The target is a bacterial polymerase nucleotidyl transferase domain-containing protein.

Target sequence: MGRKRNLREVNDFLTDKENLALEELVRKIKGLFGTRVRRLVLYGSKVRGDFDEESDIDILVVLDKISDTERKEIWNFADDMILKHGILISPRVIDTEEMATKRRYGILFYREIEKNGMRL

Starting minibinder sequence: QSSSEEEKLDLAIAKIKAFIKSEVFEGIDPLVRDRLETLMEQAEKAKKVKDEAEKVKLLKLILKSFARPFEEYPGSSEDVRRAIDEVMKN

This is the structural model for those sequences.
Amino acid sequence: MGRKRNLREVNDFLTDKENLALEELVRKIKGLFGTRVRRLVLYGSKVRGDFDEESDIDILVVLDKISDTERKEIWNFADDMILKHGILISPRVIDTEEMATKRRYGILFYREIEKNGMRL
Amino acid sequence: QSSSEEEKLDLAIAKIKAFIKSEVFEGIDPLVRDRLETLMEQAEKAKKVKDEAEKVKLLKLILKSFARPFEEYPGSSEDVRRAIDEVMKN
């Protein structure tokens, strides 16, 4: 739990394996996309505290632009965490234009993420 | 982690495999089709895990992942979700 030293505090609800898998995914995304990464937000039960042993890690990924090939890369890497660590990470990948639309129309799901999510 | 639980997981996976081969699936967004095929490949690898408890855990996680990958495409996700719900209903 204490491997991240700076103000990107590890969520206390994540196990060591979960934090490792999440860190690997975040590093991969930042490595692939660099400054195109606008937001990485942990949300869902791991932030609310109502998780169980079968709960996944929900992460919102907002990029400046996104292609179908790039979505597949993120999904495939998250899938690899299942076999590698026994950890299910469920990335939701949208671009900044789509995020702006969700925000403008007040889509409840995205409002909850912005209000209650943990920025990574 | 009974063999009955593994049998239910195997049945669900078999139903998804049949769906992937169906005409309905051919009409779905290629990105979604590729995602389901990738998850099926992961399921086949998980079936080879020798520890029964670990195998069941991995298969459950993979099936859960089938239910999630389409939510960022509401139209495609909705169609695929309805199709998967129909397959899993039995």
């Amino acid at each position: 739990m204490g491997r991240k030293r700076n103000l990107r505090e590890v969520n206390d609800f994540l196990t060591d394996k979960e934090n490792l898998a999440l860190e690997e995914l975040v590093r991969k995304i930042k490595g692939l996309f660099g400054t195109r990464v606008r937001r990485l937000v942990l949300y869902g039960s791991k932030v609310r505290g109502d998780f169980d042993e079968e709960s996944d890690i929900d992460i919102l990924v907002v990029l400046d632009k996104i292609s179908d090939t790039e979505r597949k890369e993120i999904w495939n890497f998250a899938d690899d965490m299942i076999l590698k660590h026994g950890i299910l990470i469920s990335p939701r990948v949208i671009d900044t234009e789509e995020m702006a639309t969700k925000r403008r129309y007040g889509i409840l799901f995205y409002r909850e993420i912005e209000k209650n999510g943990m920025r990574l | 982690q009974s063999s009955s639980e593994e049998e239910k997981l195997d049945l669900a996976i078999a139903k998804i495999k049949a769906f992937i081969k169906s005409e309905v699936f051919e009409g779905i967004d290629p990105l979604v089709r590729d995602r389901l095929e990738t998850l099926m490949e992961q399921a086949e690898k998980a079936k080879k895990v020798k520890d029964e408890a670990e195998k069941v855990k991995l298969l459950k996680l993979i099936l859960k992942s089938f239910a999630r990958p389409f939510e960022e495409y509401p139209g495609s996700s909705e169609d695929v979700r309805r199709a998967i719900d129909e397959v899993m209903k039995n």

All structures and binding outcomes here are computed predictions, not measurements.

## Variant 1: Asp34Lys

In the starting design, the first reference, binder Asp34 forms a salt bridge with target Lys72. The Asp34Lys variant shows poorer predicted binding. Lys34 still touches Lys72, but the bridge is gone, and binder Leu31 leaves target Trp75. Replacing a charge pair with like charges is the likely cause.

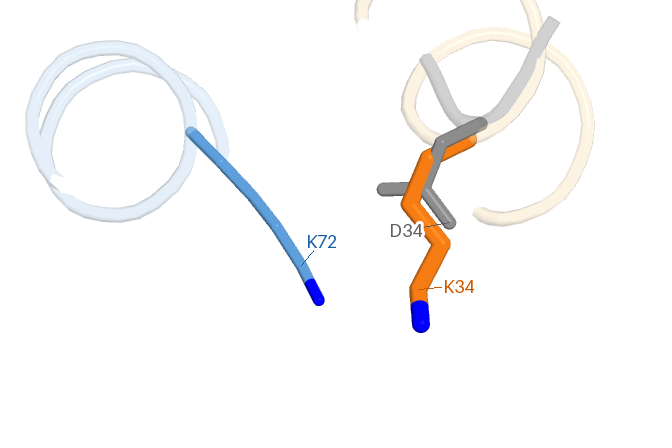
Asp34Lys beside target Lys72, with the old side chain gray, the new one orange and the target residue blue. Only one of the repeated predictions is pictured each time, with dashes for its possible hydrogen bonds; the text counts only contacts that most of the models share.

## Variant 2: Ile62Thr, Ser65Ala, Asp79Gly

Binder Ile62 rests on target Ile82, Ser65 grazes target Asp79, Ile82 and Leu88, and the binder's own Asp79 makes no lasting contact. Predicted engagement of the target persists roughly unchanged, and the reference stays. Thr62 only brushes Ile82, Ala65 grazes Ile82 and Leu88, and binder Arg68 loses its bridge to target Asp58. Opposing effects may cancel.

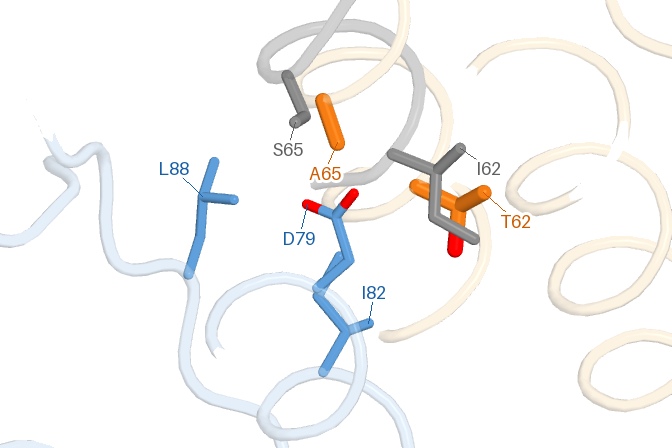
Ser65Ala and Ile62Thr near target Asp79, Ile82 and Leu88.

## Variant 3: Asp34Asn, Lys64Arg, Pro69Val

Binder Asp34 pairs with target Lys72, Lys64 touches target Leu88 and hydrogen-bonds to the backbone of target Glu54, and Pro69 has no steady partner. If these substitutions are made, the binder is expected to bind worse. Arg64 adds a bridge to Glu54 but leaves Leu88, while Asn34 forfeits the Lys72 bridge. Polar links to target Arg92 and Trp75 also disappear, and any of these losses could matter.

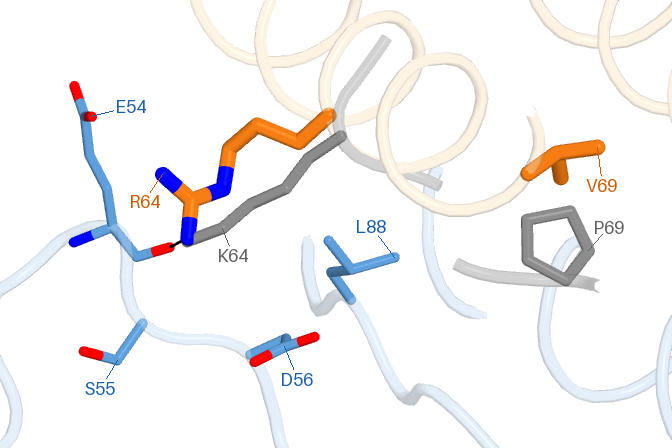
Lys64Arg and Pro69Val with target Glu54, Ser55, Asp56 and Leu88.

## Variant 4: Asp34Arg, Ile62Thr

In the reference, Asp34 bridges to target Lys72 and Ile62 lies against target Ile82. With both substituted, the direction of predicted binding is downward. Arg34 brings positive charge close to Lys72, Thr62 scarcely reaches Ile82, and hydrogen bonds to target Asp80 and Trp75 vanish. Repulsion probably contributes, in keeping with Asp34Lys.

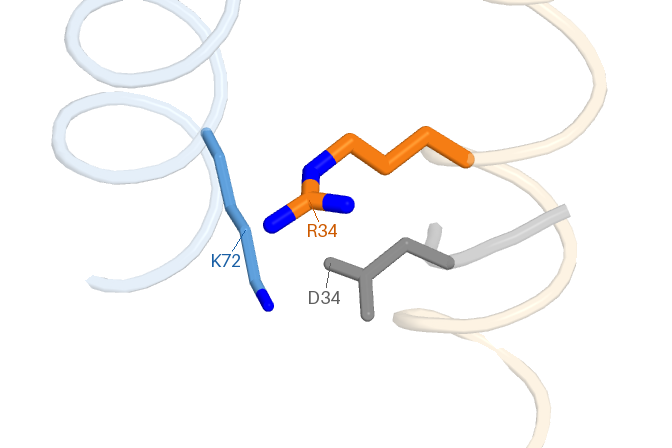
Asp34Arg beside target Lys72.

## Variant 5: Lys64Gly

Binder Lys64 contacts both Leu88 and the Glu54 backbone on the target. Lys64Gly makes the modelled binder hold the target less well. Gly64 keeps neither contact, which suggests that the long side chain is useful, although glycine may also loosen the helix.

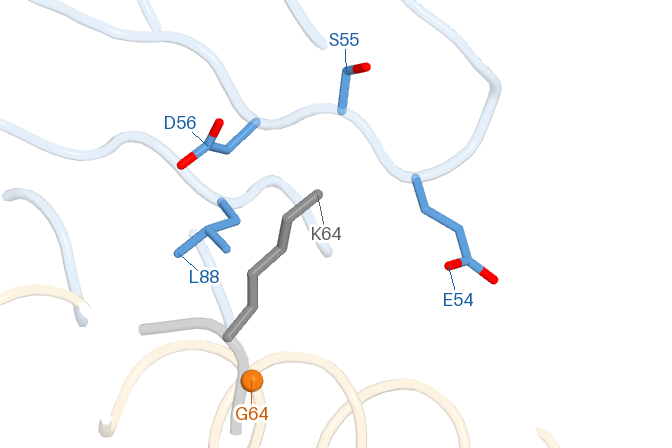
Lys64Gly with target Glu54, Ser55, Asp56 and Leu88.

## Variant 6: Ser65Ala

Binder Ser65, on helix 4, lightly touches target Asp79, Ile82 and Leu88. The Ser65Ala variant shows better predicted binding and becomes the reference. Ala65 still grazes Ile82 and Leu88, and binder Leu58 gains contact with target Leu83. Alanine probably suits both the helix and these nonpolar neighbours better than serine does. Its companions in variant 2 apparently mask the benefit.

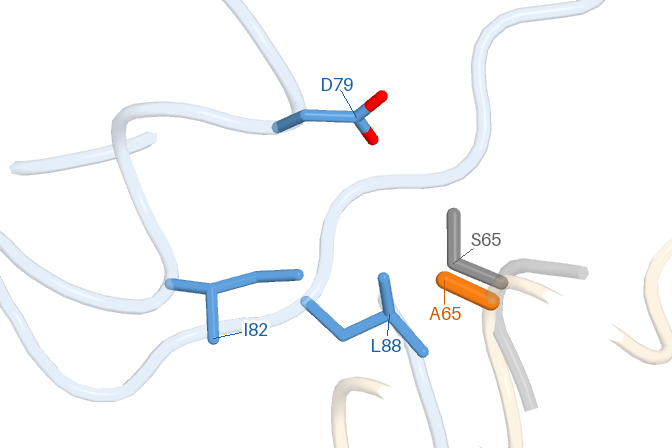
Ser65Ala near target Asp79, Ile82 and Leu88.

## Variant 7: Ala46Asn

Binder Ala46, on helix 3, just reaches target Leu83. Predicted engagement of the target by the Ala46Asn variant wanes sharply. Asn46 makes no steady contact, binder Lys45 leaves Leu83, and binder Gln42 loses hydrogen bonds to target Asp79 and Asp80. A larger, polar group beside the leucine seems to unsettle this whole stretch.

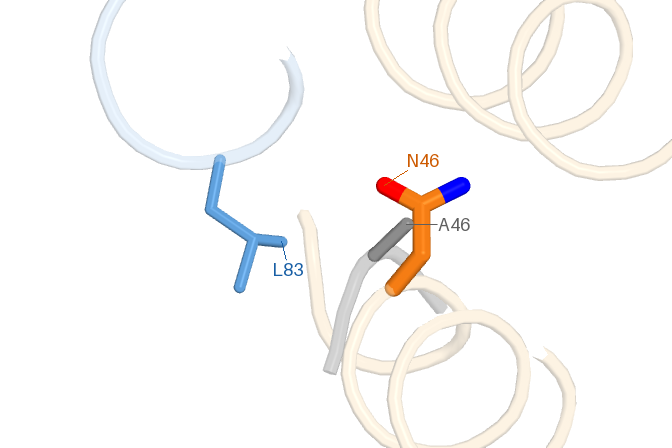
Ala46Asn beside target Leu83.

## Variant 8: Ala46Leu

Leucine now replaces the same alanine at the edge of target Leu83. If this substitution is made, the binder is predicted to bind worse. Leu46 settles against Leu83, but binder Leu58 loses its own contact there. The position probably favors a small residue, tolerating nonpolar bulk better than polar bulk.

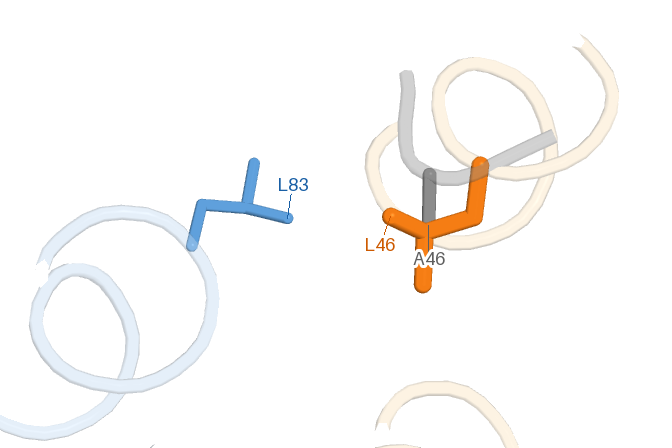
Ala46Leu beside target Leu83.

## Variant 9: Thr38Met, Leu58Ala

Binder Thr38 skims target Asn76, while Leu58 rests on target Ile82 and Leu83. With this pair of substitutions, predicted binding moves upward, and both enter the reference. Met38 spans target Lys72, Trp75 and Asn76. Ala58 largely withdraws from its partners, while binder Lys57 gains a hydrogen bond to the backbone of target Gly86. Methionine's flexible, nonpolar reach is a plausible explanation, but neither substitution is tested alone.

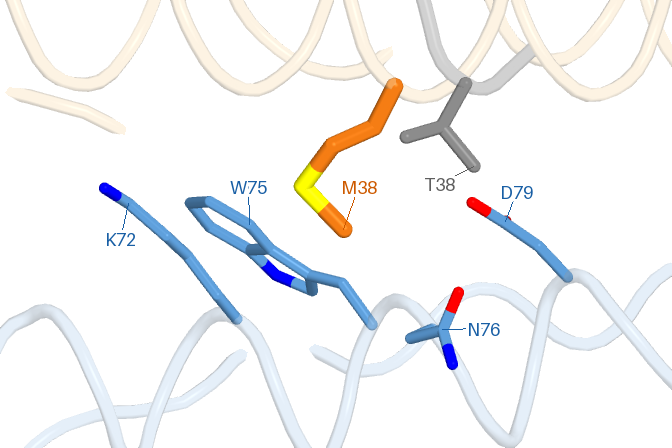
Thr38Met with target Lys72, Trp75, Asn76 and Asp79.

## Variant 10: Glu23Lys

Binder Glu23, on helix 2, has no lasting target contact. Glu23Lys makes little difference to computed binding and is not kept. Although contacts with target Leu88 and Ser90 appear elsewhere, Lys23 itself stays off the interface, which probably explains why the charge reversal is tolerated.

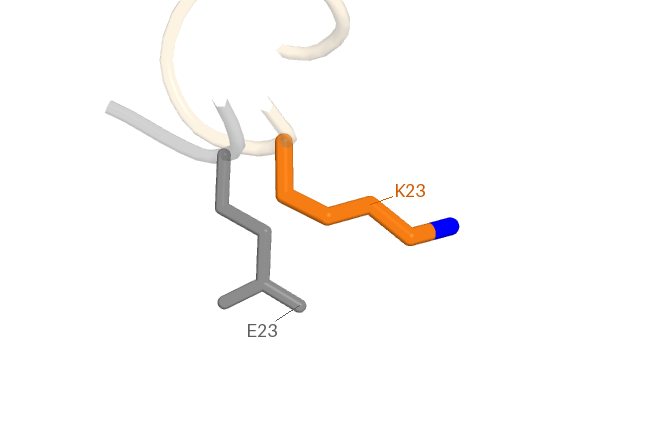
Glu23Lys, with no target residue near enough to draw.

## Variant 11: Glu26Arg, Lys45Gln, Val80Leu

Of these binder residues, only Lys45 steadily meets the target, at Leu83. The variant shows poorer predicted binding. Gln45 merely brushes Leu83, while Arg26 and Leu80 find no partner. Losing lysine's long hydrocarbon stem may be responsible, though indirect effects of the other substitutions remain possible.

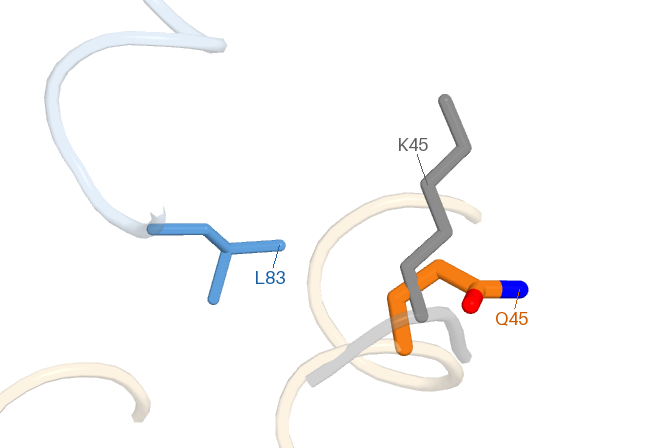
Lys45Gln beside target Leu83.

## Variant 12: Asp34Asn, Glu71Asp

Binder Asp34 pairs with target Lys72, and Glu71 in this reference only grazes target Arg92. Modelled engagement of the target by this variant wanes. Asp71 gains a bridge to Arg92, but Lys72 loses both its bridge and its contact with binder Met38. Every variant lacking Asp34 fares worse, suggesting that its charge pair is hard to replace.

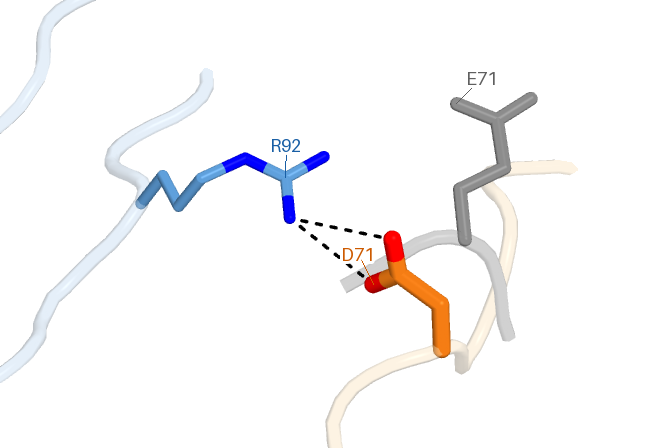
Glu71Asp beside target Arg92.

## Variant 13: Arg35His, Val49Leu

Binder Arg35 lies on target Trp75 and bridges to target Asp79, while Val49 skims target Leu83 from a loop. If both are substituted, the binder is expected to bind worse. His35 keeps Trp75 but offers Asp79 only a hydrogen bond, and binder Met38 slips off target Lys72 and Trp75. Leu49 still just skims Leu83, so position 35 is the likelier cause.

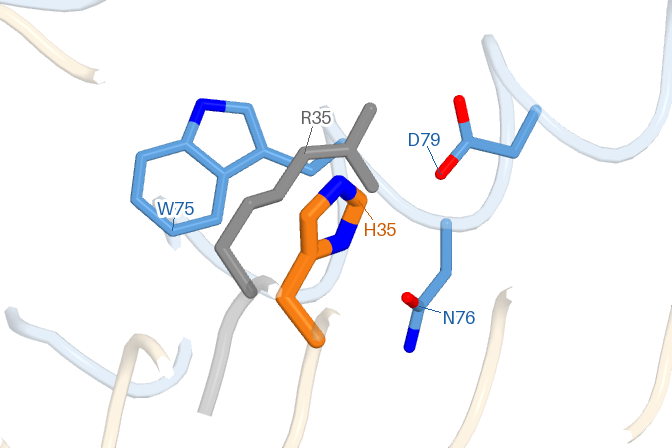
Arg35His with target Trp75, Asn76 and Asp79.

## Variant 14: Gln42Thr, Lys57Arg, Ile62Thr

Binder Gln42 touches target Asp79 and hydrogen-bonds to target Asp80, Lys57 bonds to the backbone of target Gly86, and Ile62 rests on target Ile82. The direction of predicted binding is upward, and this variant becomes the reference. Thr42 now sits against target Leu83, Arg57 preserves the Gly86 contacts, and Thr62 draws back from Ile82. Threonine's methyl group may suit Leu83, but the contacts do not clearly explain the gain or assign it to one substitution.

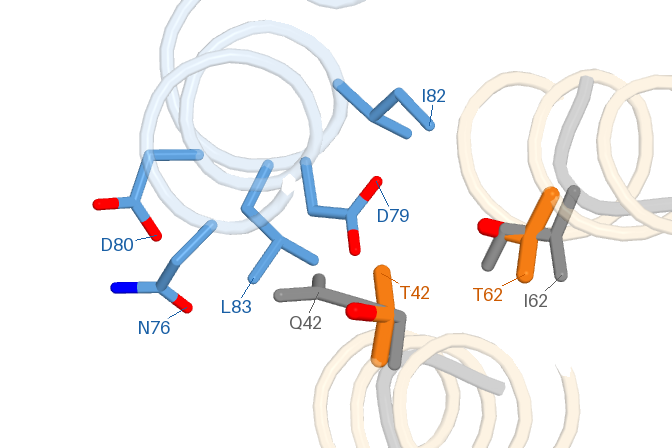
Gln42Thr and Ile62Thr with target Asn76, Asp79, Asp80, Ile82 and Leu83.

## Variant 15: Ile16Met, Lys55Arg, Val80Leu

None of these binder residues steadily touches the target. Substituting them leaves predicted binding about the same, and the reference stands. The new side chains also lack partners, and an added bridge from binder Glu72 to target Arg92 brings no evident benefit.

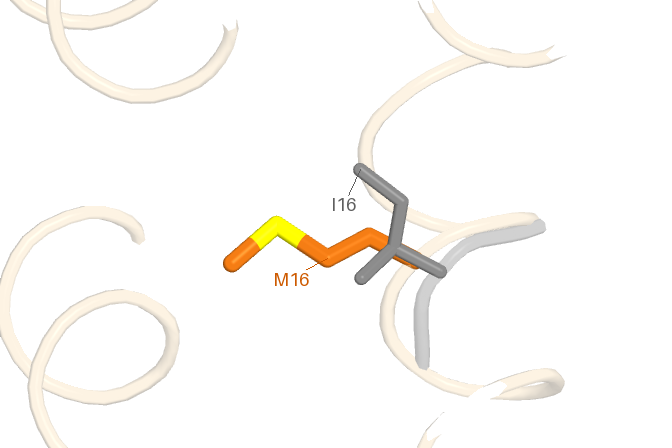
Ile16Met, with no target residue close enough to show.

## Variant 16: Lys47Ser, Arg68Lys

Binder Lys47 has no steady partner, whereas Arg68 bridges to target Asp56 and Asp58, hydrogen-bonds to target Ser90 and lies near the like charge of target Arg92. The variant shows essentially unchanged predicted binding and is not kept. Ser47 stays off the target, and Lys68 retains both bridges without the Ser90 bond or the close approach to Arg92. Positive charge appears to be the main requirement at position 68.

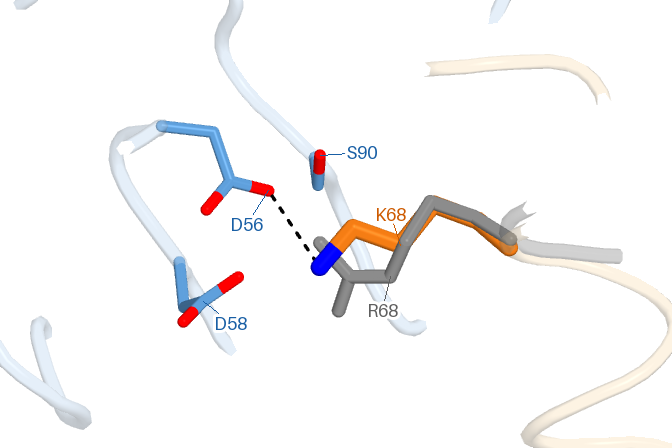
Arg68Lys with target Asp56, Asp58 and Ser90.

## What the target wants

The best design is variant 14, which carries Thr38Met, Gln42Thr, Lys57Arg, Leu58Ala, Ile62Thr and Ser65Ala. Its predicted binding is far better than that of the starting design, and its interface is modelled with confidence.

Final sequence: QSSSEEEKLDLAIAKIKAFIKSEVFEGIDPLVRDRLEMLMETAEKAKKVKDEAEKVRALKLTLKAFARPFEEYPGSSEDVRRAIDEVMKN

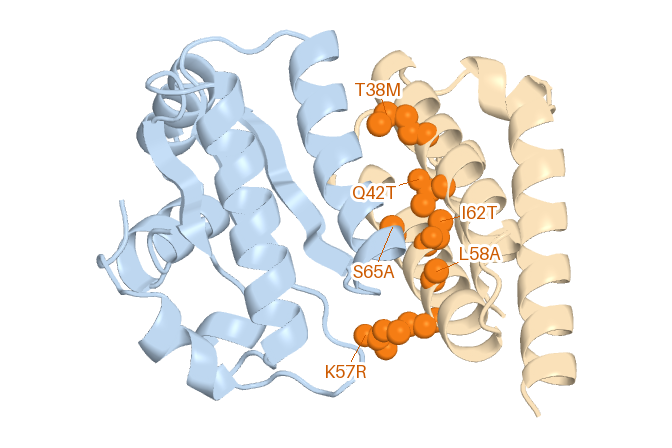
The final complex, with the target pale blue, the binder pale orange and side chains that differ from the start as orange spheres.

On binder helix 3, the predictions favor an acidic residue at 34 for target Lys72 and arginine at 35 for target Asp79. Binder Leu31, Arg35 and Met38, joined by Tyr73 from a loop, cover target Trp75, while Thr42 and the long Lys45 side chain meet target Leu83.

On helix 4, they favor lysine at 64 for target Glu54 and Leu88, alanine over serine at 65, and a positive charge at 68 for target Asp56 and Asp58. Lysine or arginine at 57 reaches the backbone of target Gly86. Binder Leu61, never varied, covers the nonpolar patch around target Ile82 and Leu88.

The predictions disfavor reversing the charge at binder position 34, enlarging Ala46, especially with a polar group, and placing glycine at 64. Combined substitutions also caution against neutralizing Asp34 or shortening Arg35 or Lys45. An added salt bridge does not by itself ensure better predicted binding, particularly when established contacts are lost.